Designing a nanobody against a ribonuclease P protein

Our target is the ribonuclease P protein component from a Hydrogenedentes bacterium, part of the enzyme that trims precursor tRNAs. The site spans a helix and neighbouring strands, where lysines and arginines surround a hydrophobic patch.

Target sequence: MPGIFGFPKKYRLRKKKEFDYVFKNGKRISGRGLVCYWLEDESMGYKLGIVVPRKVGCAVVRNRIKRYIREYYRLHRPFFKKVGALIVVARPQVGEWTHREIDAELDSLLKQEGILDG

Starting nanobody: EVQLLESGGGLVQPGGSLRLSCAASGRTSSLYLMGWFRQAPGKGREFVATIDLDLDITYYGDSVKGRFTISRDNSKNTAYLQMNSLRAEDTAVYYCAADSSSTTTVSDVSGYNYWGQGTQVTVSS

Predicted complex (target, then binder):
């Protein structure tokens, strides 16, 4: 499964200023376990930031949740109807979620906001 | 419904400090964001600071970053704005704002459902 672990550096939201900008100016889209911040911005291009706080679980759990989110983004980004930055923040209960539960909520939130076709 | 009640405004000298409080009552368990906007005479409402009640992420307007600190109590029913190093341009009516919707833009006045009546902050020698 080589593609599951691959995540090009060009899609990474890196700098604190970039995170702060997206958090403040992006649209906050709240779900049951995930909170998305979406900022439509063609000059930034496609960017993904992931925040999985320590309350979600131990390092193994947090890394697994990050992998699920990165894989979802890699597979669905080509079908985005808009260009912009996405930050995904996990609430503590997400540590117990399956890959399918994370995919389903990301689908719901991104389709609700027209980032993906419903 | 949610009601917001601000307190802590007043007159202070430049360089001084002031602490605002915003108490929320009613259906407060539905709130995601609590924060502050301010309105100086003849101007629109300017974003000051907001705290995400779930994630404890804080957001600040560029003009107050480094000088103001937003926080909340453990109940998540009260937000506080600690204002340090106050300047004349901080003079305004400060409005508490809160949001319970599933989508909003944190720095946008139109993204907030609930508003307090405001408290005056005056910075003058």
């Amino acid at each position: 499964m080589p593609g599951i672990f691959g995540f090009p550096k060009k899609y990474r939201l890196r700098k604190k200023k970039e995170f702060d900008y997206v958090f403040k100016n992006g649209k906050r889209i709240s779900g049951r376990g995930l909170v998305c911040y979406w900022l439509e911005d063609e000059s930034m291009g496609y960017k993904l930031g992931i925040v999985v706080p320590r309350k979600v679980g131990c390092a193994v759990v947090r890394n697994r949740i990050k992998r699920y989110i990165r894989e979802y983004y890699r597979l669905h980004r080509p079908f985005f109807k808009k260009v912009g930055a996405l930050i995904v923040v996990a609430r503590p209960q997400v540590g117990e979620w399956t890959h399918r539960e994370i995919d389903a909520e990301l689908d719901s939130l991104l389709k609700q906001e027209g980032i993906l076709d419903g | 419904e949610v009601q917001l009640l601000e307190s802590g405004g007043g007159l202070v000298q430049p360089g001084g400090s002031l602490r605002l409080s915003c108490a929320a009552s009613g259906r407060t368990s539905s709130l995601y964001l609590m924060g502050w906007f301010r309105q100086a005479p003849g101007k629109g409402r300017e974003f000051v600071a907001t705290i995400d009640l779930d994630l404890d992420i804080t957001y600040y307007g560029d003009s107050v970053k480094g000088r103001f600190t937003i926080s909340r109590d453990n109940s998540k029913n009260t937000a506080y704005l600690q204002m340090n190093s106050l300047r004349a341009e901080d003079t305004a009516v400060y409005y508490c704002a809160a949001d319970s919707s599933s989508t909003t833009t944190v720095s946008d006045v139109s993204g907030y459902n609930y508003w307090g009546q405001g408290t005056q902050v005056t910075v003058s020698s």

Numbering runs sequentially along each chain, without an antibody scheme. All the structures and binding outcomes here are computer predictions, not measurements.

At the outset, the nanobody's CDR2 loop covers the target's Phe23, Val35, Tyr37 and Val89 and forms salt bridges to Arg28 and Arg91. CDR3 runs along target residues 24 to 30, while the framework reaches Asp20 and Lys24. We compare each variant with the parent sequence, meaning the best design so far. Mutations are always in the nanobody.

1. Methionine in place of Ile57, in CDR2, is predicted to boost binding. Isoleucine touches the target's Phe23; the longer, more flexible methionine keeps that contact and also reaches Val89. Better coverage of the hydrophobic patch may explain the gain, although the nanobody's Tyr32 loses its contacts with target Arg28 and Ser30. Met57 joins the parent sequence.

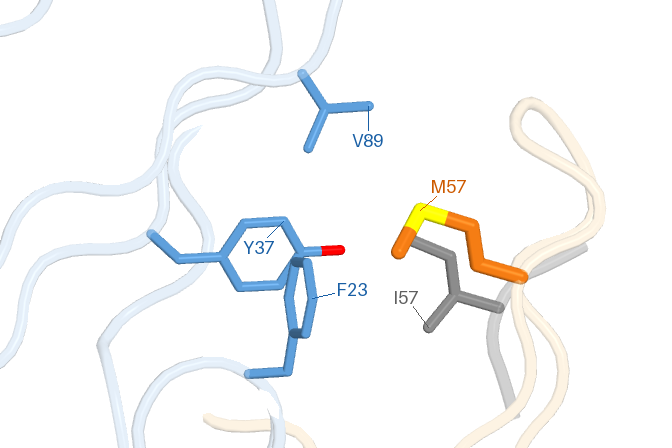
Methionine in place of Ile57 near target Phe23, Tyr37 and Val89, with the old side chain gray, the new one orange and target residues blue. Throughout, dashed lines are the polar contacts of just the one model drawn; the text counts only contacts that most of the models share.

2. With alanine in place of Met57, we expect a much weaker binder. Where methionine lies against the target's Phe23 and Val89, alanine makes no lasting contact. A lone methyl group appears too short to reach the patch, so we keep methionine.

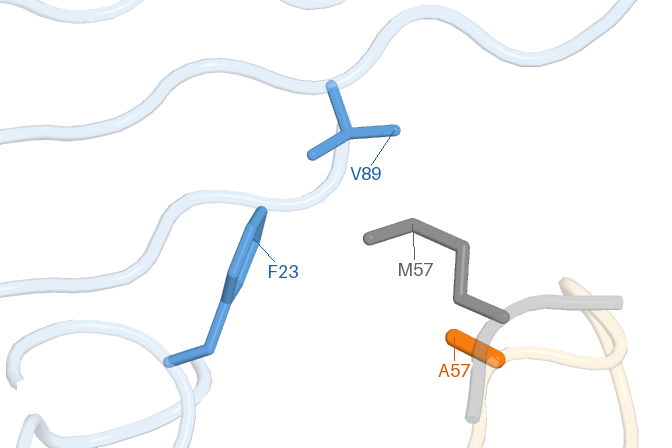
Alanine in place of Met57, with target Phe23 and Val89.

3. Two CDR2 mutations, arginine in place of Asp52 and methionine in place of Leu55, are predicted to diminish binding sharply. In the parent sequence, Asp52 forms a salt bridge with target Arg28, and Leu55 rests on Val35 and Val89. The variant cannot be placed reliably on the target, so its contacts are unknown. Repulsion between the two arginines is plausible, but we cannot separate the mutations. Neither is kept.

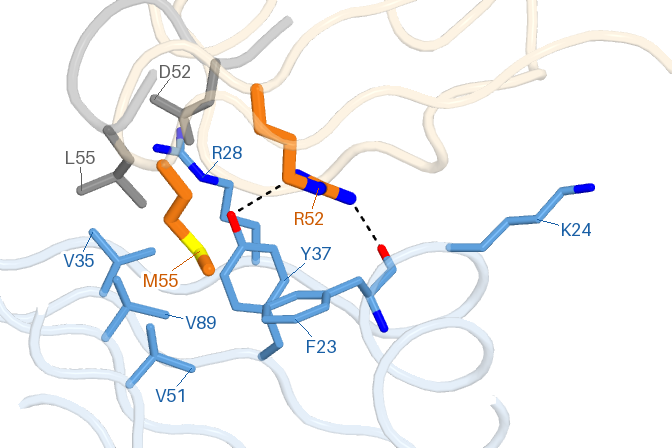
Arginine and methionine in place of Asp52 and Leu55, with target residues including Arg28, Val35 and Val89.

4. In CDR3, we have valine in place of Thr105 and proline in place of Ser107, and the predicted effect is strongly negative. Position 105 shifts from the target's Asn25 to Lys27. Ser107 hydrogen-bonds to target Asn25 and, through both side chain and backbone, to the Lys24 backbone. Proline, lacking a hydroxyl and an amide hydrogen, merely leans on Lys24, which also loses contact with the nanobody's Phe47. Proline is the likelier cause, though it is not tested alone. We drop both.

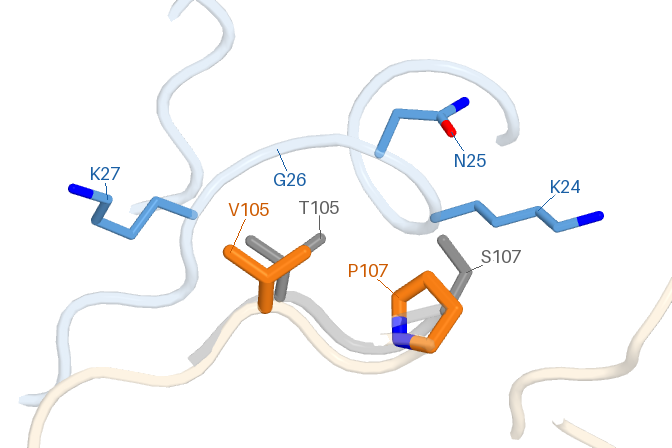
Valine and proline in place of Thr105 and Ser107, beside target residues Lys24 to Lys27.

5. Arginine in place of Ser107 is expected to give a weaker binder. It touches the target's Lys24 and Asn25 and still hydrogen-bonds to Asn25, but both of serine's bonds to the Lys24 backbone disappear. A long, positive side chain probably sits poorly beside this lysine. Serine stays.

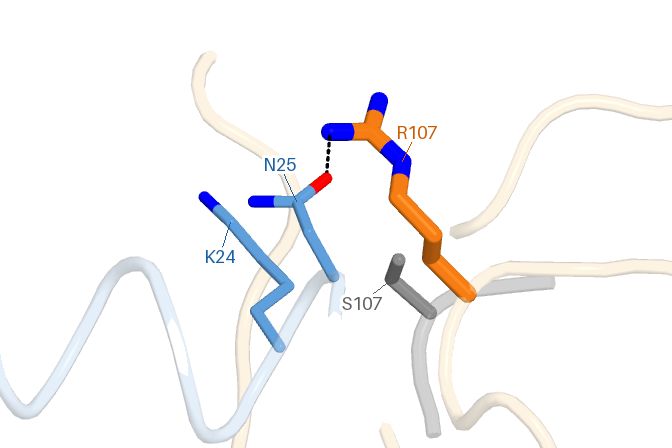
Arginine in place of Ser107, with target Lys24 and Asn25.

6. For valine in place of Thr103, also in CDR3, the predicted effect is positive. Threonine contacts the target's Lys27 and Ile29; valine holds both and adds Glu113. The two side chains have nearly the same shape, with a methyl replacing a hydroxyl, which suggests that this spot prefers a nonpolar group. Val103 is carried forward.

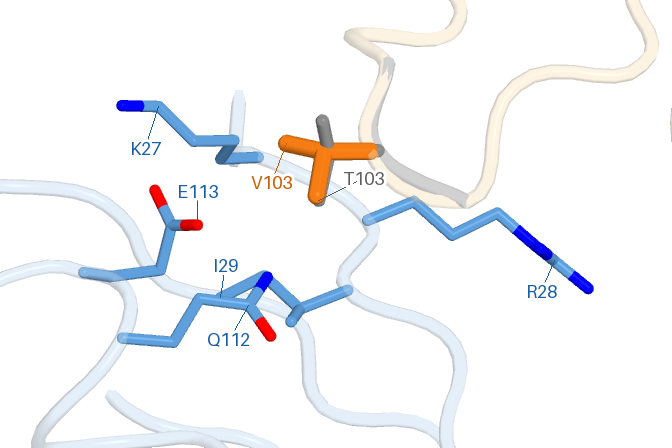
Valine in place of Thr103, with target Lys27, Ile29 and Glu113.

7. Leucine in place of Ser102, together with glutamate in place of Val103, is predicted to diminish binding. Leu102 preserves the backbone hydrogen bond to target Ser30. Glu103 gains a salt bridge with the target's Lys27, but gives up valine's contact with Ile29 and sits near the similarly charged Glu113. That trade may be the cost, though the pair leaves it uncertain. The parent sequence stands.

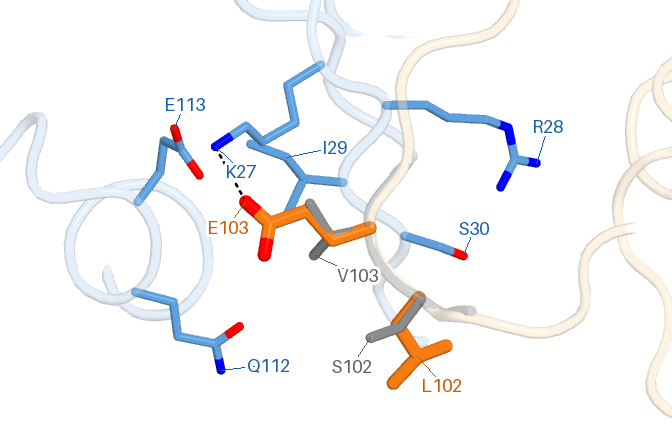
Leucine and glutamate in place of Ser102 and Val103, with target Lys27, Ile29, Ser30 and Glu113.

8. Serine in place of Val103 also has a negative predicted effect. Valine nestles against the target's Lys27, Ile29 and Glu113, whereas serine only grazes these and their neighbours. Small and polar, it seems unable to fill the space, and we retain valine.

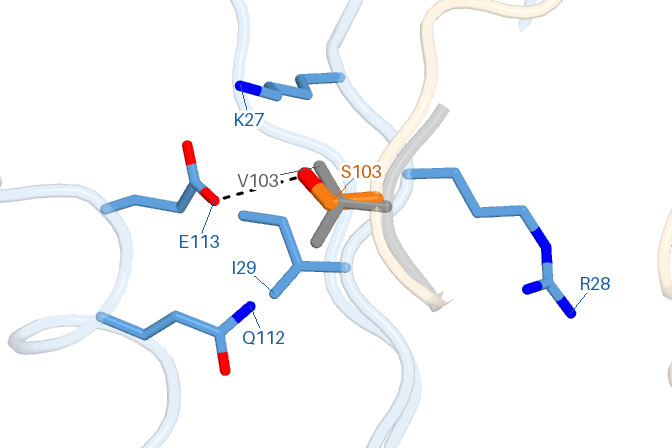
Serine in place of Val103, with target Lys27, Ile29 and Glu113.

9. With serine in place of Thr105, the nanobody is expected to be a weaker binder. Threonine rests on the target's Asn25, while serine just brushes Gly26. Nearby, the nanobody's Val106 moves from target Lys24 to Arg28, and Ser107 loses its hydrogen bond to Asn25. Removing the methyl may loosen this stretch of CDR3, so the mutation is dropped.

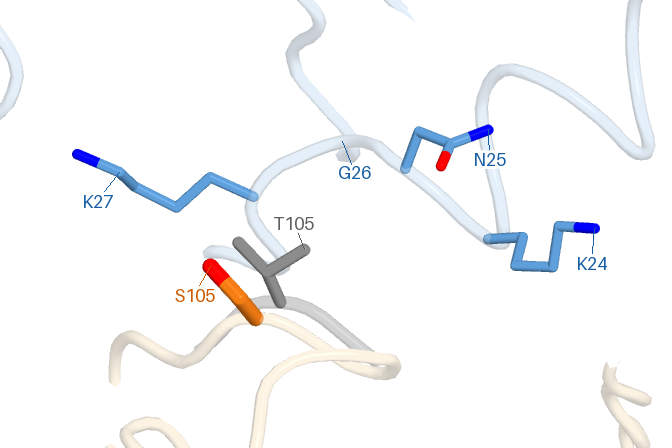
Serine in place of Thr105, with target Lys24, Asn25 and Gly26.

10. Tyrosine in place of Ser102 leaves predicted binding about the same. Either residue hydrogen-bonds to target Ser30 backbone to backbone, and the ring adds no contact. The side chain seems to matter little here, and we stay with serine.

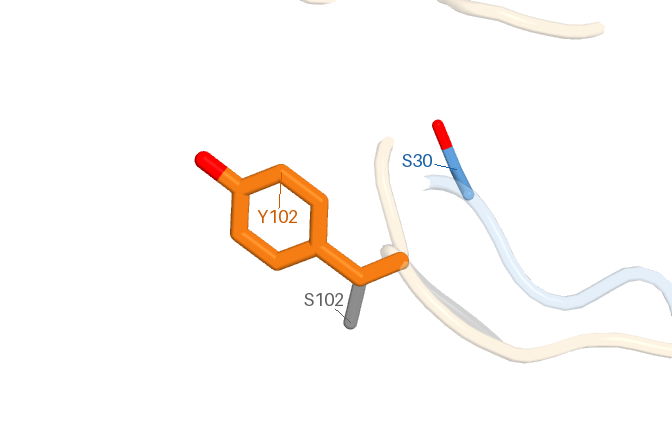
Tyrosine in place of Ser102, with target Ser30.

11. Back in CDR2, leucine in place of Asp54 has a roughly neutral predicted effect. Aspartate forms salt bridges with the target's Arg28 and Arg91; leucine loses both but still lies against Arg91. Perhaps these bridges gain little over contact with water. Asp54 remains in the parent sequence.

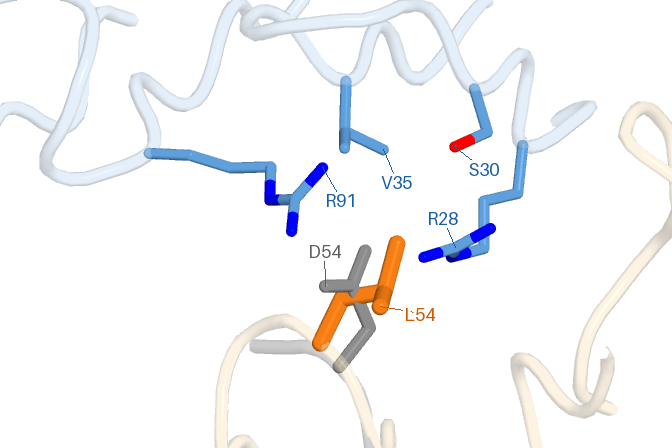
Leucine in place of Asp54, with target Arg28 and Arg91.

12. Alanine in place of Leu55 is predicted to diminish binding greatly. Leucine covers the target's Val35, Tyr37 and Val89, while alanine scarcely reaches Val89. Other nanobody residues gain contacts, including Met57 with target Val89 and Tyr59 with target Tyr37, but these apparently cannot replace leucine's hydrophobic bulk. We keep Leu55.

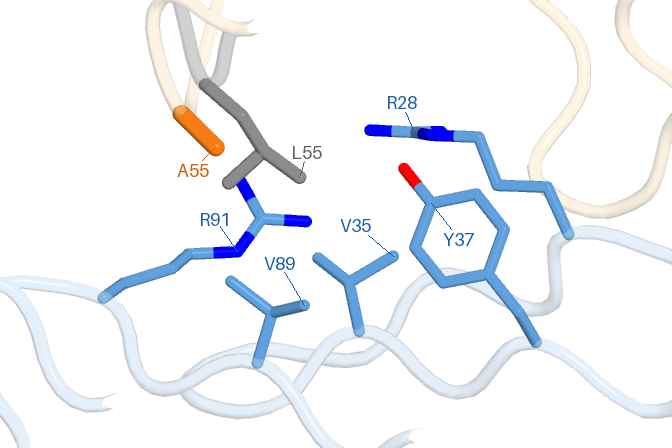
Alanine in place of Leu55, with target Val35, Tyr37 and Val89.

13. With tryptophan in place of Thr105, predicted binding is essentially unchanged. Position 105 exchanges the target's Asn25 for Lys27. The nanobody's Val106 loses contact with target Lys24, and Ser107 loses its bond to Asn25 and its backbone-to-backbone bond with Lys24. The large ring may compensate for these losses, but it is not adopted.

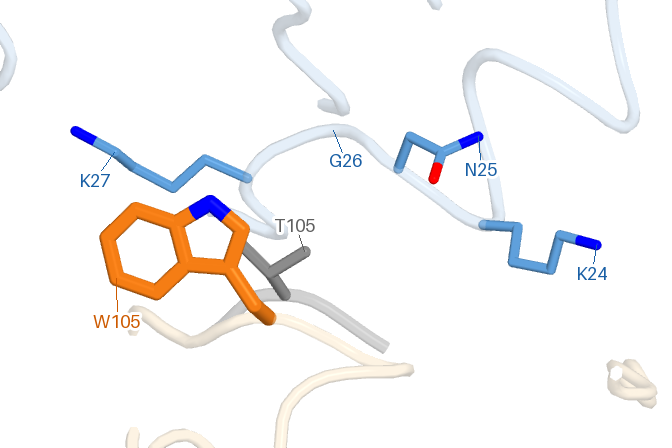
Tryptophan in place of Thr105, with target Lys24, Asn25 and Lys27.

14. Arginine in place of Asp54, combined with isoleucine in place of Thr105, is expected to make a stronger binder. Isoleucine extends threonine's contact with target Asn25 to Gly26 and Lys27. Arg54 forfeits aspartate's salt bridges and lies against the target's Arg91 despite their like charges, and the nanobody's Leu55 now touches Arg91 too. Isoleucine's broader packing is an appealing explanation, but neither mutation is tested alone. Both enter the parent sequence.

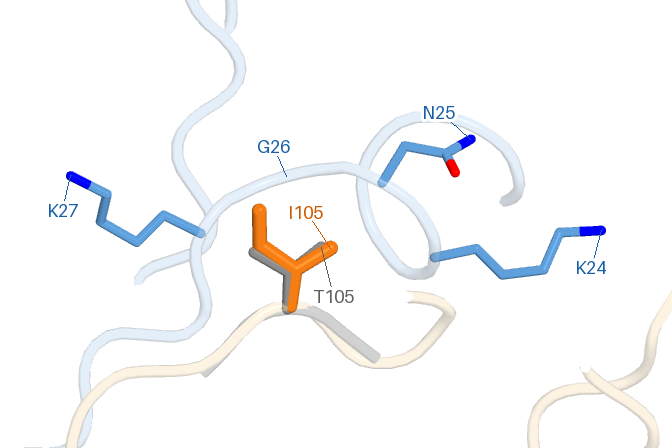
Isoleucine in place of Thr105, with target Asn25, Gly26 and Lys27.

15. Alanine in place of Thr104, in CDR3, makes little predicted difference. The backbone hydrogen bond to target Arg28 survives, as we might expect of a bond that uses no side-chain atoms. Threonine is retained.

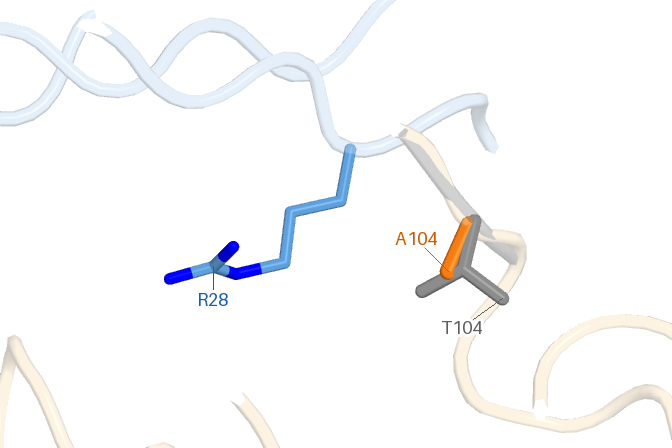
Alanine in place of Thr104, with target Arg28.

16. For lysine in place of Ser102 with asparagine in place of Ser107, the predicted effect is about neutral. Lys102 keeps the backbone bond to target Ser30. Asn107 loses serine's side-chain bond to the target's Lys24 backbone, but preserves the backbone-to-backbone bond, the packing there and the bond to Asn25. A compact polar residue seems acceptable at 107, though neither mutation is carried forward.

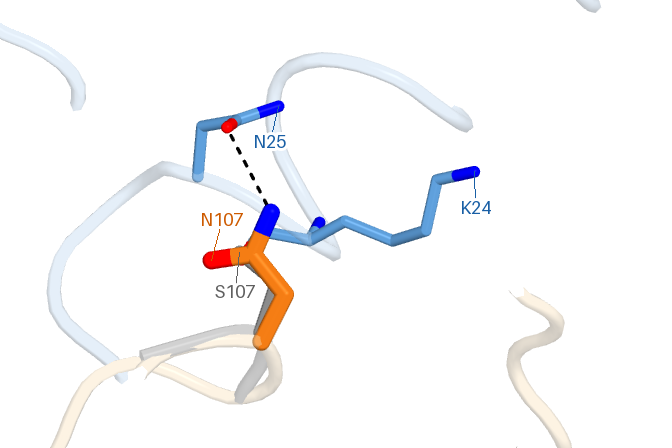
Asparagine in place of Ser107, with target Lys24 and Asn25.

The best design is variant 14, carrying Arg54, Met57, Val103 and Ile105. It is expected to be a much stronger binder than the starting nanobody, and its interface is modelled with confidence.

Final nanobody: EVQLLESGGGLVQPGGSLRLSCAASGRTSSLYLMGWFRQAPGKGREFVATIDLRLDMTYYGDSVKGRFTISRDNSKNTAYLQMNSLRAEDTAVYYCAADSSSVTIVSDVSGYNYWGQGTQVTVSS

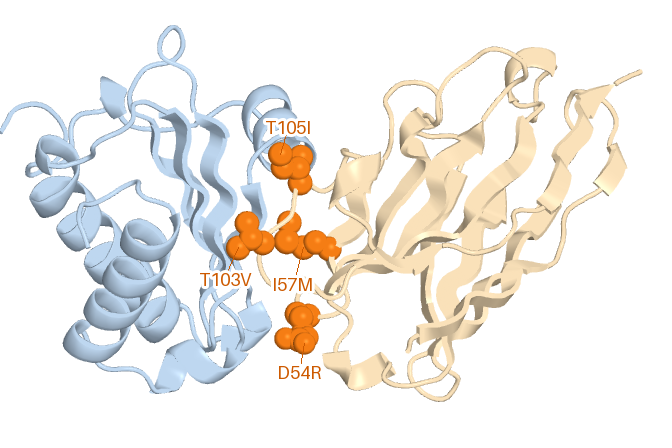
The final complex, with the target pale blue, the nanobody pale orange and the side chains that differ from the start as orange spheres.

So what does this target want? The predictions favor substantial hydrophobic side chains at nanobody positions 55 and 57: leucine over the target's Val35, Tyr37 and Val89, and methionine against Phe23. Alanine at either is very costly. In CDR3, they favor valine at 103, beside target Ile29, over threonine or serine. At 105, they disfavor serine and tolerate tryptophan, with isoleucine supported only alongside Arg54.

Nanobody positions 102 and 104 bind through their backbones and appear permissive. Position 107 seems best kept compact and polar, avoiding arginine and probably proline. Although the site is rich in positive charge, nanobody position 54 need not be acidic, while Asp52, paired with target Arg28, is prudently left alone. Overall, the predictions favor close nonpolar packing and a CDR3 backbone that stays paired with the target's strand.